Nanobody replacements against a bacterial cytoplasmic protein

A glutamate on a β-strand marks this site on the target, a bacterial cytoplasmic protein. Beside the strand lie a loop carrying an aspartate and a helix that mixes small, nonpolar and charged side chains.

Target sequence: MNNPDLAKISDLKVDQKNLYREEVITDMKFATIRQLIPVLPDGQRDDRRNILFFGHTQIVTPGGALPLQFEIDAKSLKQAMDLFPEAVKKAFEELVEEMKEAQRRSESRIVVPGTPPGGKIVMP

Starting nanobody: QVQLVETGGGSVQAGDSLTLSCAASERISSFNKLGWYRQVPGKEREPVAALRVLTSNTNYADSVEGRFTISRDNAKNTMYLRMSSLKPEDTAVYYCAAKRWLSLGLEYDYWGQGTQVTVSS

The two are predicted to dock like this:
Amino acid sequence: MNNPDLAKISDLKVDQKNLYREEVITDMKFATIRQLIPVLPDGQRDDRRNILFFGHTQIVTPGGALPLQFEIDAKSLKQAMDLFPEAVKKAFEELVEEMKEAQRRSESRIVVPGTPPGGKIVMP
Amino acid sequence: QVQLVETGGGSVQAGDSLTLSCAASERISSFNKLGWYRQVPGKEREPVAALRVLTSNTNYADSVEGRFTISRDNAKNTMYLRMSSLKPEDTAVYYCAAKRWLSLGLEYDYWGQGTQVTVSS
């Protein structure tokens, strides 16, 4: 019997029903858009499936750059660019809510006497 | 942790209409994408309908287009699947799903437990 890990690797197969040609478009500033154009196994355009768009950006914070990634509901690159700012806003709002929820969960676990809840503490 | 709960399933006759509801434990307006899927025992779960929250654009499986409508009510934190002209082939367990903005890929992040729809000829 061969090594089980090698046998699992040899079972990996490209999913020929989900192939895309990926193009990356950037303004060399803040926006990166991945345009995924569906293709058939021979590389020809698959007209049965829609083009997909994903956005990437970074939010600069005092702690460094935070990456954001999100899907954009667009049918063209132009529309993806037009929707990009609002999609960033929605993704960022979700990130902020996750951070607030994590902080509330931490504060409700333990209250240390003399340390104000949610107080400003300079930490490394 | 987001919870999704389907209601409105049941047994109906071919040609009838039925509306499924999916209540969410947080604001439905904050999701990127909402969806309905269905599964026949022994088969893979298949997409039925999807709604893009930002644009309100909808998409349907070929087998249900023109008969089914996905919608939402932000005030009630509920999404819907209105099914009309039901056929025996629509018999399945129906699941609602939601996708967050920050999740990677196209997969949905949250799923309901499912509700049975049975259509008799």

Numbering is sequential along each chain, with no antibody scheme, and every replacement is in the binder. The starting design meets the strand at target E71, the loop at target D73 and the helix around target E94. All structures and outcomes here are computed predictions, and none is measured in an assay.

Step 1. With N32Y, R52S and R100K, predicted binding is far weaker than the starting design's. In CDR1, N32 hydrogen-bonds to the backbone of target E71. R52 in CDR2 forms salt bridges with target E71 and D73, and R100 in CDR3 with target E94. The variant has no reliable pose, and any of these changes could be responsible.

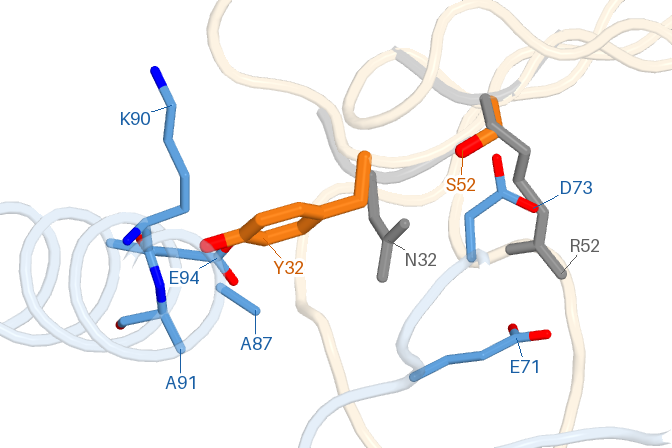
N32Y and R52S overlaid on the earlier pose near target E71 and D73, with old side chains gray, new ones orange and target residues blue. In every panel, a dashed line is a polar contact in that particular model; the text follows the consensus of the predictions, so the two can differ.

Step 2. As a variant of the starting design, K99T is a much weaker predicted binder. K99 in CDR3 only grazes target E71, yet with threonine no dependable pose emerges. So faint a contact does not explain the loss, though the charge may matter near this acidic strand.

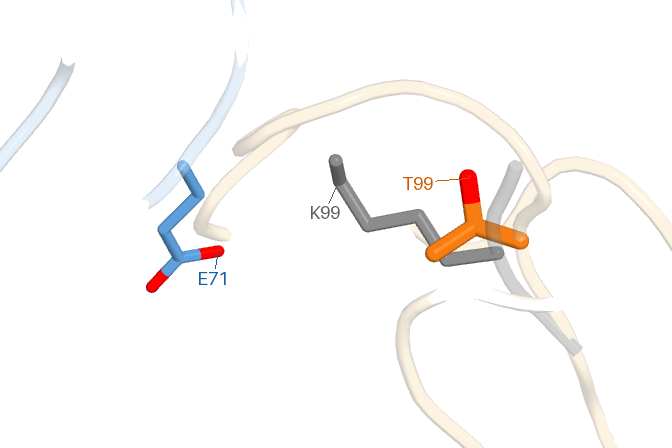
K99T overlaid on the earlier pose beside target E71.

Step 3. The N32R, G105S, L106R variant shows far poorer predicted binding and cannot be placed with confidence. In CDR3, G105 has no lasting contact and L106 just brushes target L52. N32's bond to the strand is the clearest contact at risk, but the loop's shape could also suffer.

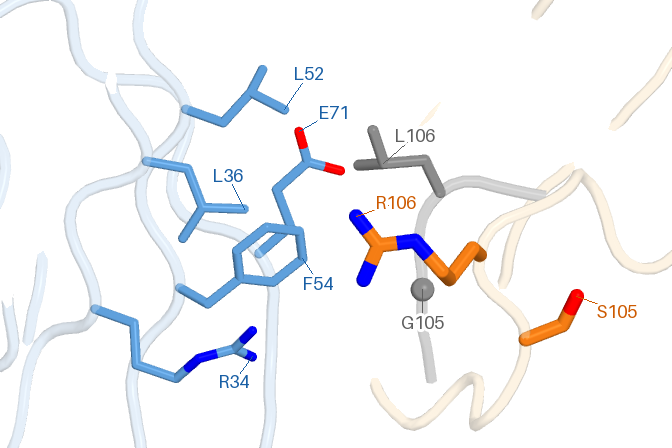
L106R and G105S overlaid on the earlier pose near target R34, L52 and F54.

Step 4. Next come T55R, W101M and G105I. They hurt predicted binding badly, leaving the pose uncertain. T55 in CDR2 hydrogen-bonds to target D73 and touches target L83, while W101 in CDR3 lies against target F70, A87, K90 and A91. Losing that ring or crowding either small position could be the cause.

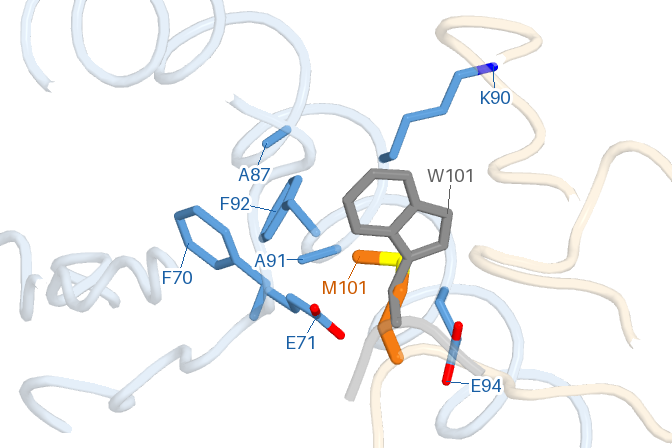
W101M overlaid on the earlier pose among target F70, A87, K90 and A91.

Step 5. The prediction for S30R, L104F and L106P is severely impaired binding, with no settled pose. S30 in CDR1 skims target E94, and L104 in CDR3 rests on target Q69. Proline may constrain CDR3, but its effect cannot be separated from the two bulkier side chains.

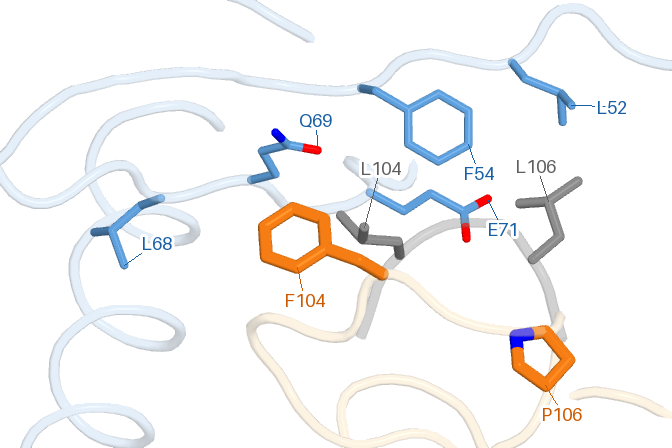
L104F and L106P overlaid on the earlier pose near target L52, F54 and Q69.

Step 6. With K33R, predicted binding stays about the same. K33 in CDR1 has no stable partner, whereas arginine forms a salt bridge with target E71. An added ion pair need not bring a gain, perhaps because both charges give up contact with water. The starting design stays.

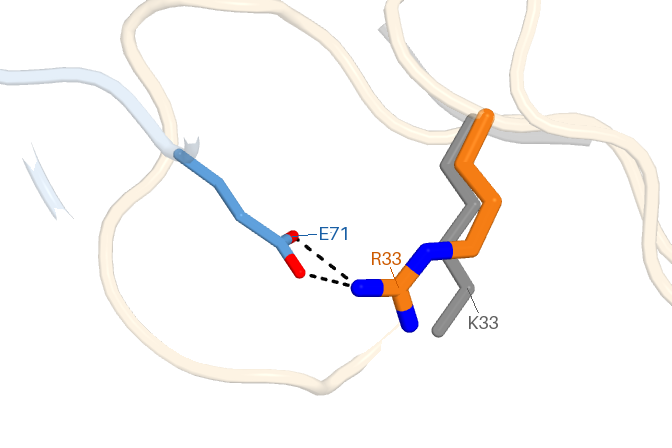
K33R beside target E71.

Step 7. As a variant of the starting design, L102R is a far stronger predicted binder. L102 in CDR3 leans on target E94 and L95, and its backbone hydrogen-bonds to E94. Arginine keeps that bond, lies against target L68, A91 and L95, and forms salt bridges with target E94 and E98. Its long stem and charged tip seem to suit a nonpolar patch edged by acids.

Elsewhere, binder W101 gains a backbone-to-backbone hydrogen bond with target E71, while T55 loses target L83 and R100 its salt bridge with target E94. This becomes the best design so far.

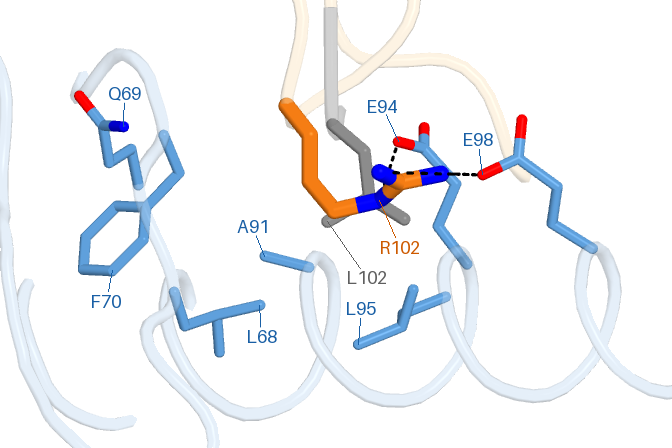
L102R among target L68, A91, E94, L95 and E98.

Step 8. The R52G, N57G, R100D variant shows far poorer predicted binding than the L102R design, and its placement is unreliable. The CDR2 glycines remove R52's salt bridges with target E71 and D73 and N57's hydrogen bond to D73. Aspartate replaces an arginine now paired with target E98, so repulsion may add to the loss.

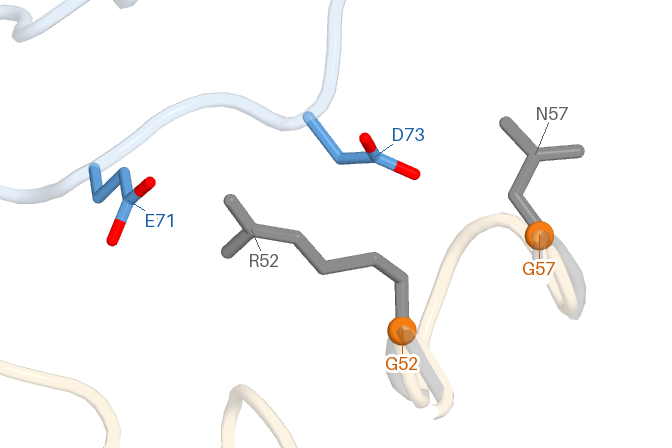
R52G and N57G overlaid on the earlier pose near target E71 and D73.

Step 9. Next come N57D, W101F and S103N. They plainly help predicted binding. D57 trades a hydrogen bond to target D73 for a salt bridge with target K75. F101 keeps tryptophan's backbone bonds and its packing on target A87, K90 and A91, and adds packing on target E94. In CDR3, S103 has no regular contact, and N103 only grazes target E71.

Binder S29 gains a backbone hydrogen bond to target K90, K33 a salt bridge with target D73, and L54 contact with target L83. R52 loses its bridge to target E71, and T55 lets go of target D73. No single replacement can take the credit, and all three enter the best design so far.

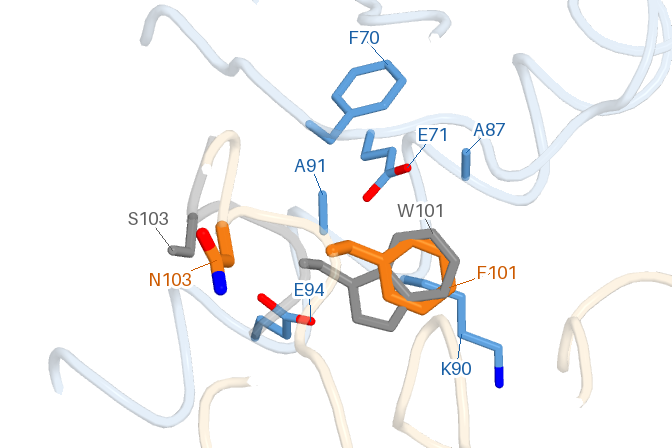
W101F and S103N near target F70, E71, A87, K90, A91 and E94.

Step 10. The prediction for S56D is essentially unaltered binding. Neither side chain at this CDR2 position holds a contact with the target, which probably explains the tolerance. Binder L54 slips off target K90, and the replacement is not kept.

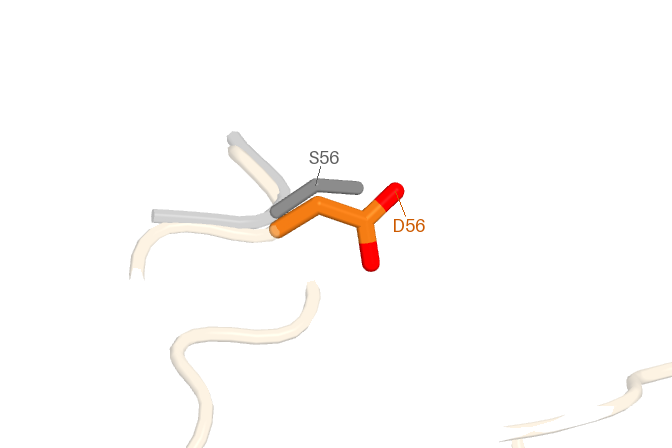
S56D, with no target residue close enough to draw.

Step 11. With S29R, F101Y and R102S, predicted binding falls far below the step 9 design, and no clear pose remains. Serine cannot reproduce R102's salt bridges with target E94 and E98. Tyrosine adds a hydroxyl near target A87 and A91, and R29 puts a positive charge near target K90. Each could contribute.

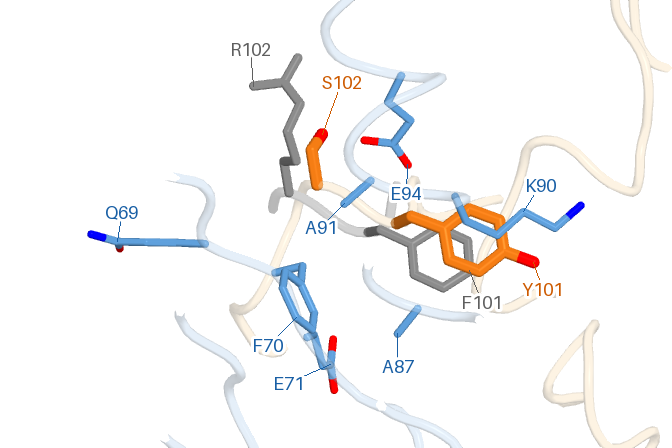
F101Y and R102S overlaid on the earlier pose near target F70, A91 and E94.

Step 12. As a variant of the best design so far, L54M with R100N and L104F is a much weaker predicted binder, of uncertain pose. L54 in CDR2 covers target L83, E86, A87 and K90. R100 rests on target E94, and L104 on target F54, Q69 and F70. Both variants containing L104F fare badly, but neither isolates it.

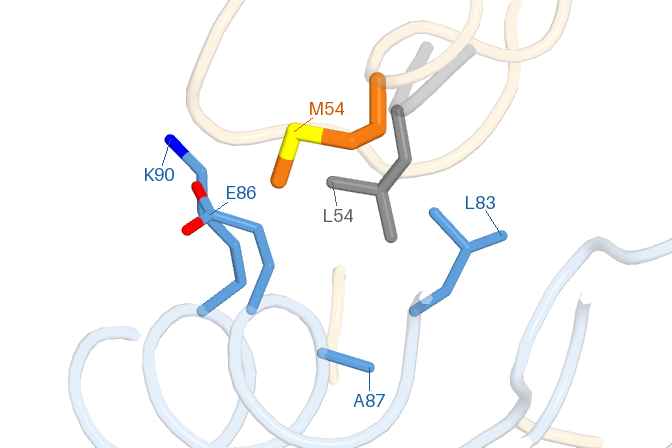
L54M overlaid on the earlier pose against target L83, E86, A87 and K90.

Step 13. The S30T, R102T, L104M variant shows far poorer predicted binding, without a trustworthy pose. S30 makes only a glancing contact with target E94. Losing R102's charge and reach is a plausible cause, though methionine may also fit the target strands less well than L104.

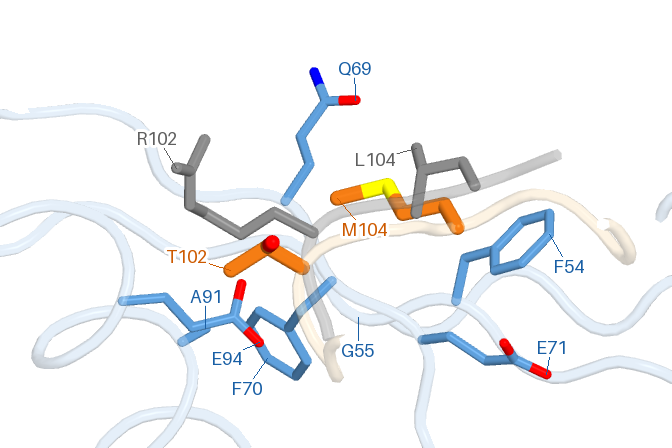
R102T and L104M overlaid on the earlier pose near target F54, Q69, F70 and E94.

Step 14. Next comes N32G. It hurts predicted binding badly. Glycine loses the hydrogen bond to the backbone of target E71 and merely brushes target E94. The pose shifts: binder R102 gains contact with target L68, but S29 and L54 lose target K90, and K33 loses target D73. Asparagine appears to hold the binder in register with the strand, which would also fit steps 1 and 3.

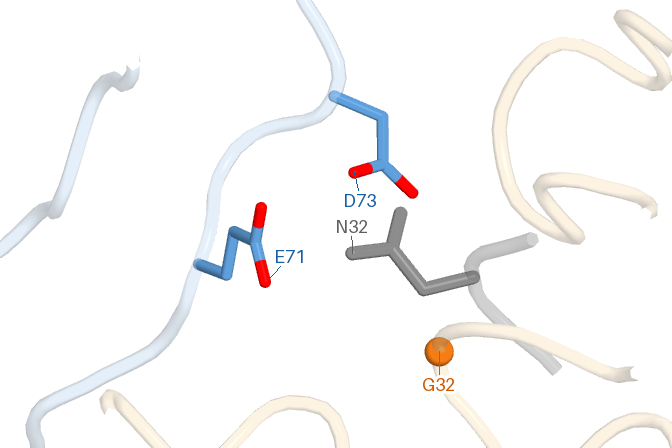
N32G near target E71 and D73.

Step 15. The prediction for R52F, T55H and R102F is severely impaired binding, with no credible pose. Neutral rings replace the arginines paired with target D73, E94 and E98, and histidine enlarges the side chain against target L83. Lost charge pairing is a likely factor, though the replacements are not separated.

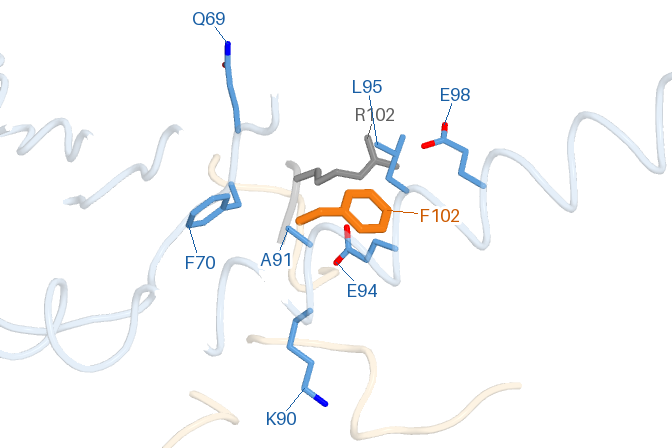
R102F overlaid on the earlier pose near target A91, E94, L95 and E98.

Step 16. With R102H, predicted binding drops steeply and the pose becomes unreliable. Histidine is short, rigid and mostly neutral. It probably offers neither arginine's salt bridges with target E94 and E98 nor the nonpolar packing on target L95 that both arginine and leucine provide.

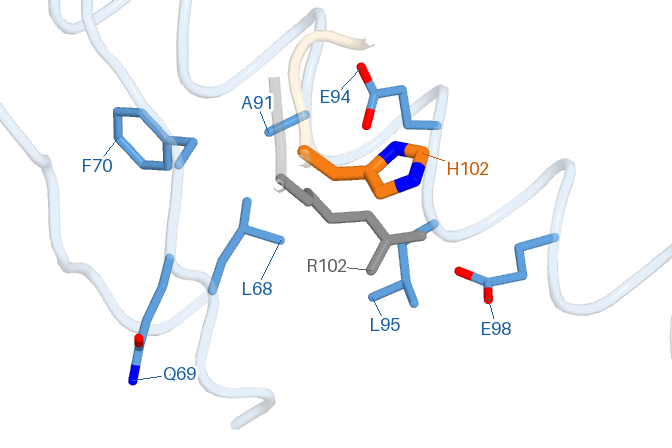
R102H overlaid on the earlier pose near target L68, E94, L95 and E98.

Step 17. As a variant of the best design so far, R52N with K99T and R100E is a far weaker predicted binder and has no firm placement. R52 pairs with target D73, and K99 now pairs with target E71. Both charges disappear while a glutamate arrives beside target E94, so a charge mismatch is plausible.

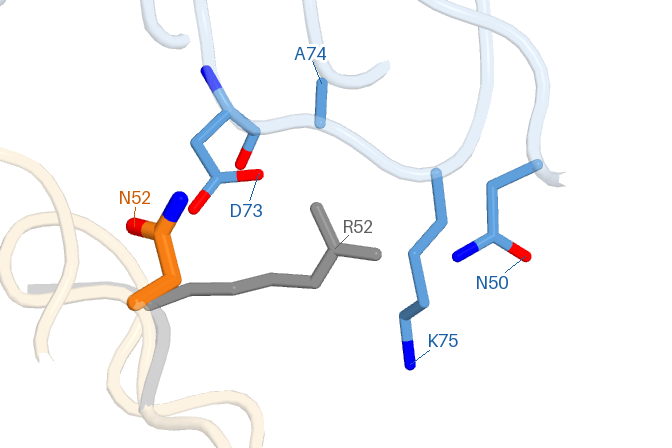
R52N overlaid on the earlier pose near target N50, D73, A74 and K75.

Step 18. The R52G, R102K, L106Y variant shows far poorer predicted binding, with an unresolved pose. Glycine removes the salt bridge with target D73, and tyrosine enlarges a residue that skims target N18, Y20 and L52. Lysine keeps the charge at 102 but lacks arginine's broad tip, and whether it would suffice alone remains unknown.

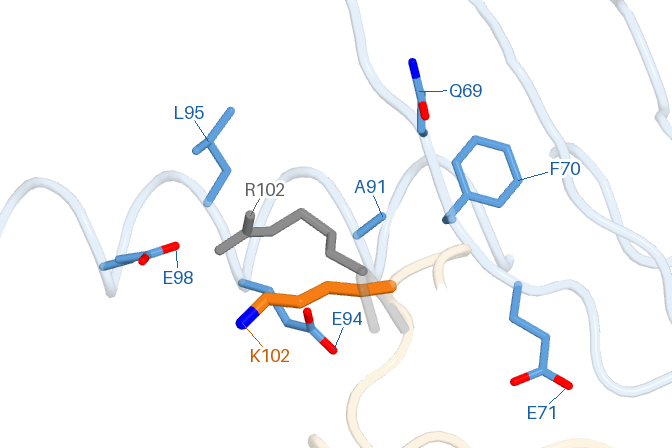
R102K overlaid on the earlier pose near target A91, E94, L95 and E98.

The best design overall comes from step 9 and carries N57D, W101F, L102R and S103N. Its predicted binding is far better than the starting design's, and its interface is modelled with confidence.

Final nanobody: QVQLVETGGGSVQAGDSLTLSCAASERISSFNKLGWYRQVPGKEREPVAALRVLTSDTNYADSVEGRFTISRDNAKNTMYLRMSSLKPEDTAVYYCAAKRFRNLGLEYDYWGQGTQVTVSS

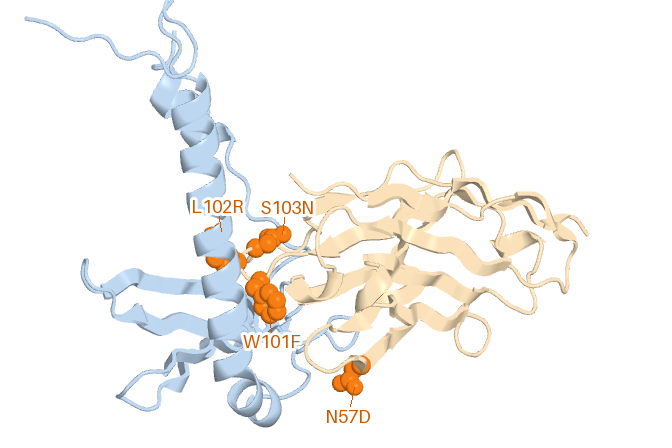
The final complex, with the target pale blue, the binder pale orange and side chains that differ from the start as orange spheres.

The predictions favor a binder that answers this target's acids with positive charge while covering the nonpolar surface between them. Single replacements give the firmest support to three positions: arginine at 102, reaching across target A91 and L95 to E94 and E98; asparagine at 32, bonded to the backbone of target E71; and lysine at 99, near that glutamate's charge.

With less direct evidence, they favor an aromatic ring at binder 101 against target A87, K90 and A91, and leucines at binder 54 and 104 on the helix and strands. Binder K33 and R52 pair with target D73, and D57 with target K75. The predictions disfavor glycine at 32, threonine at 99 and histidine at 102. They also caution against stripping the arginine from 52 or putting an acid at 100, although those changes appear only in combination.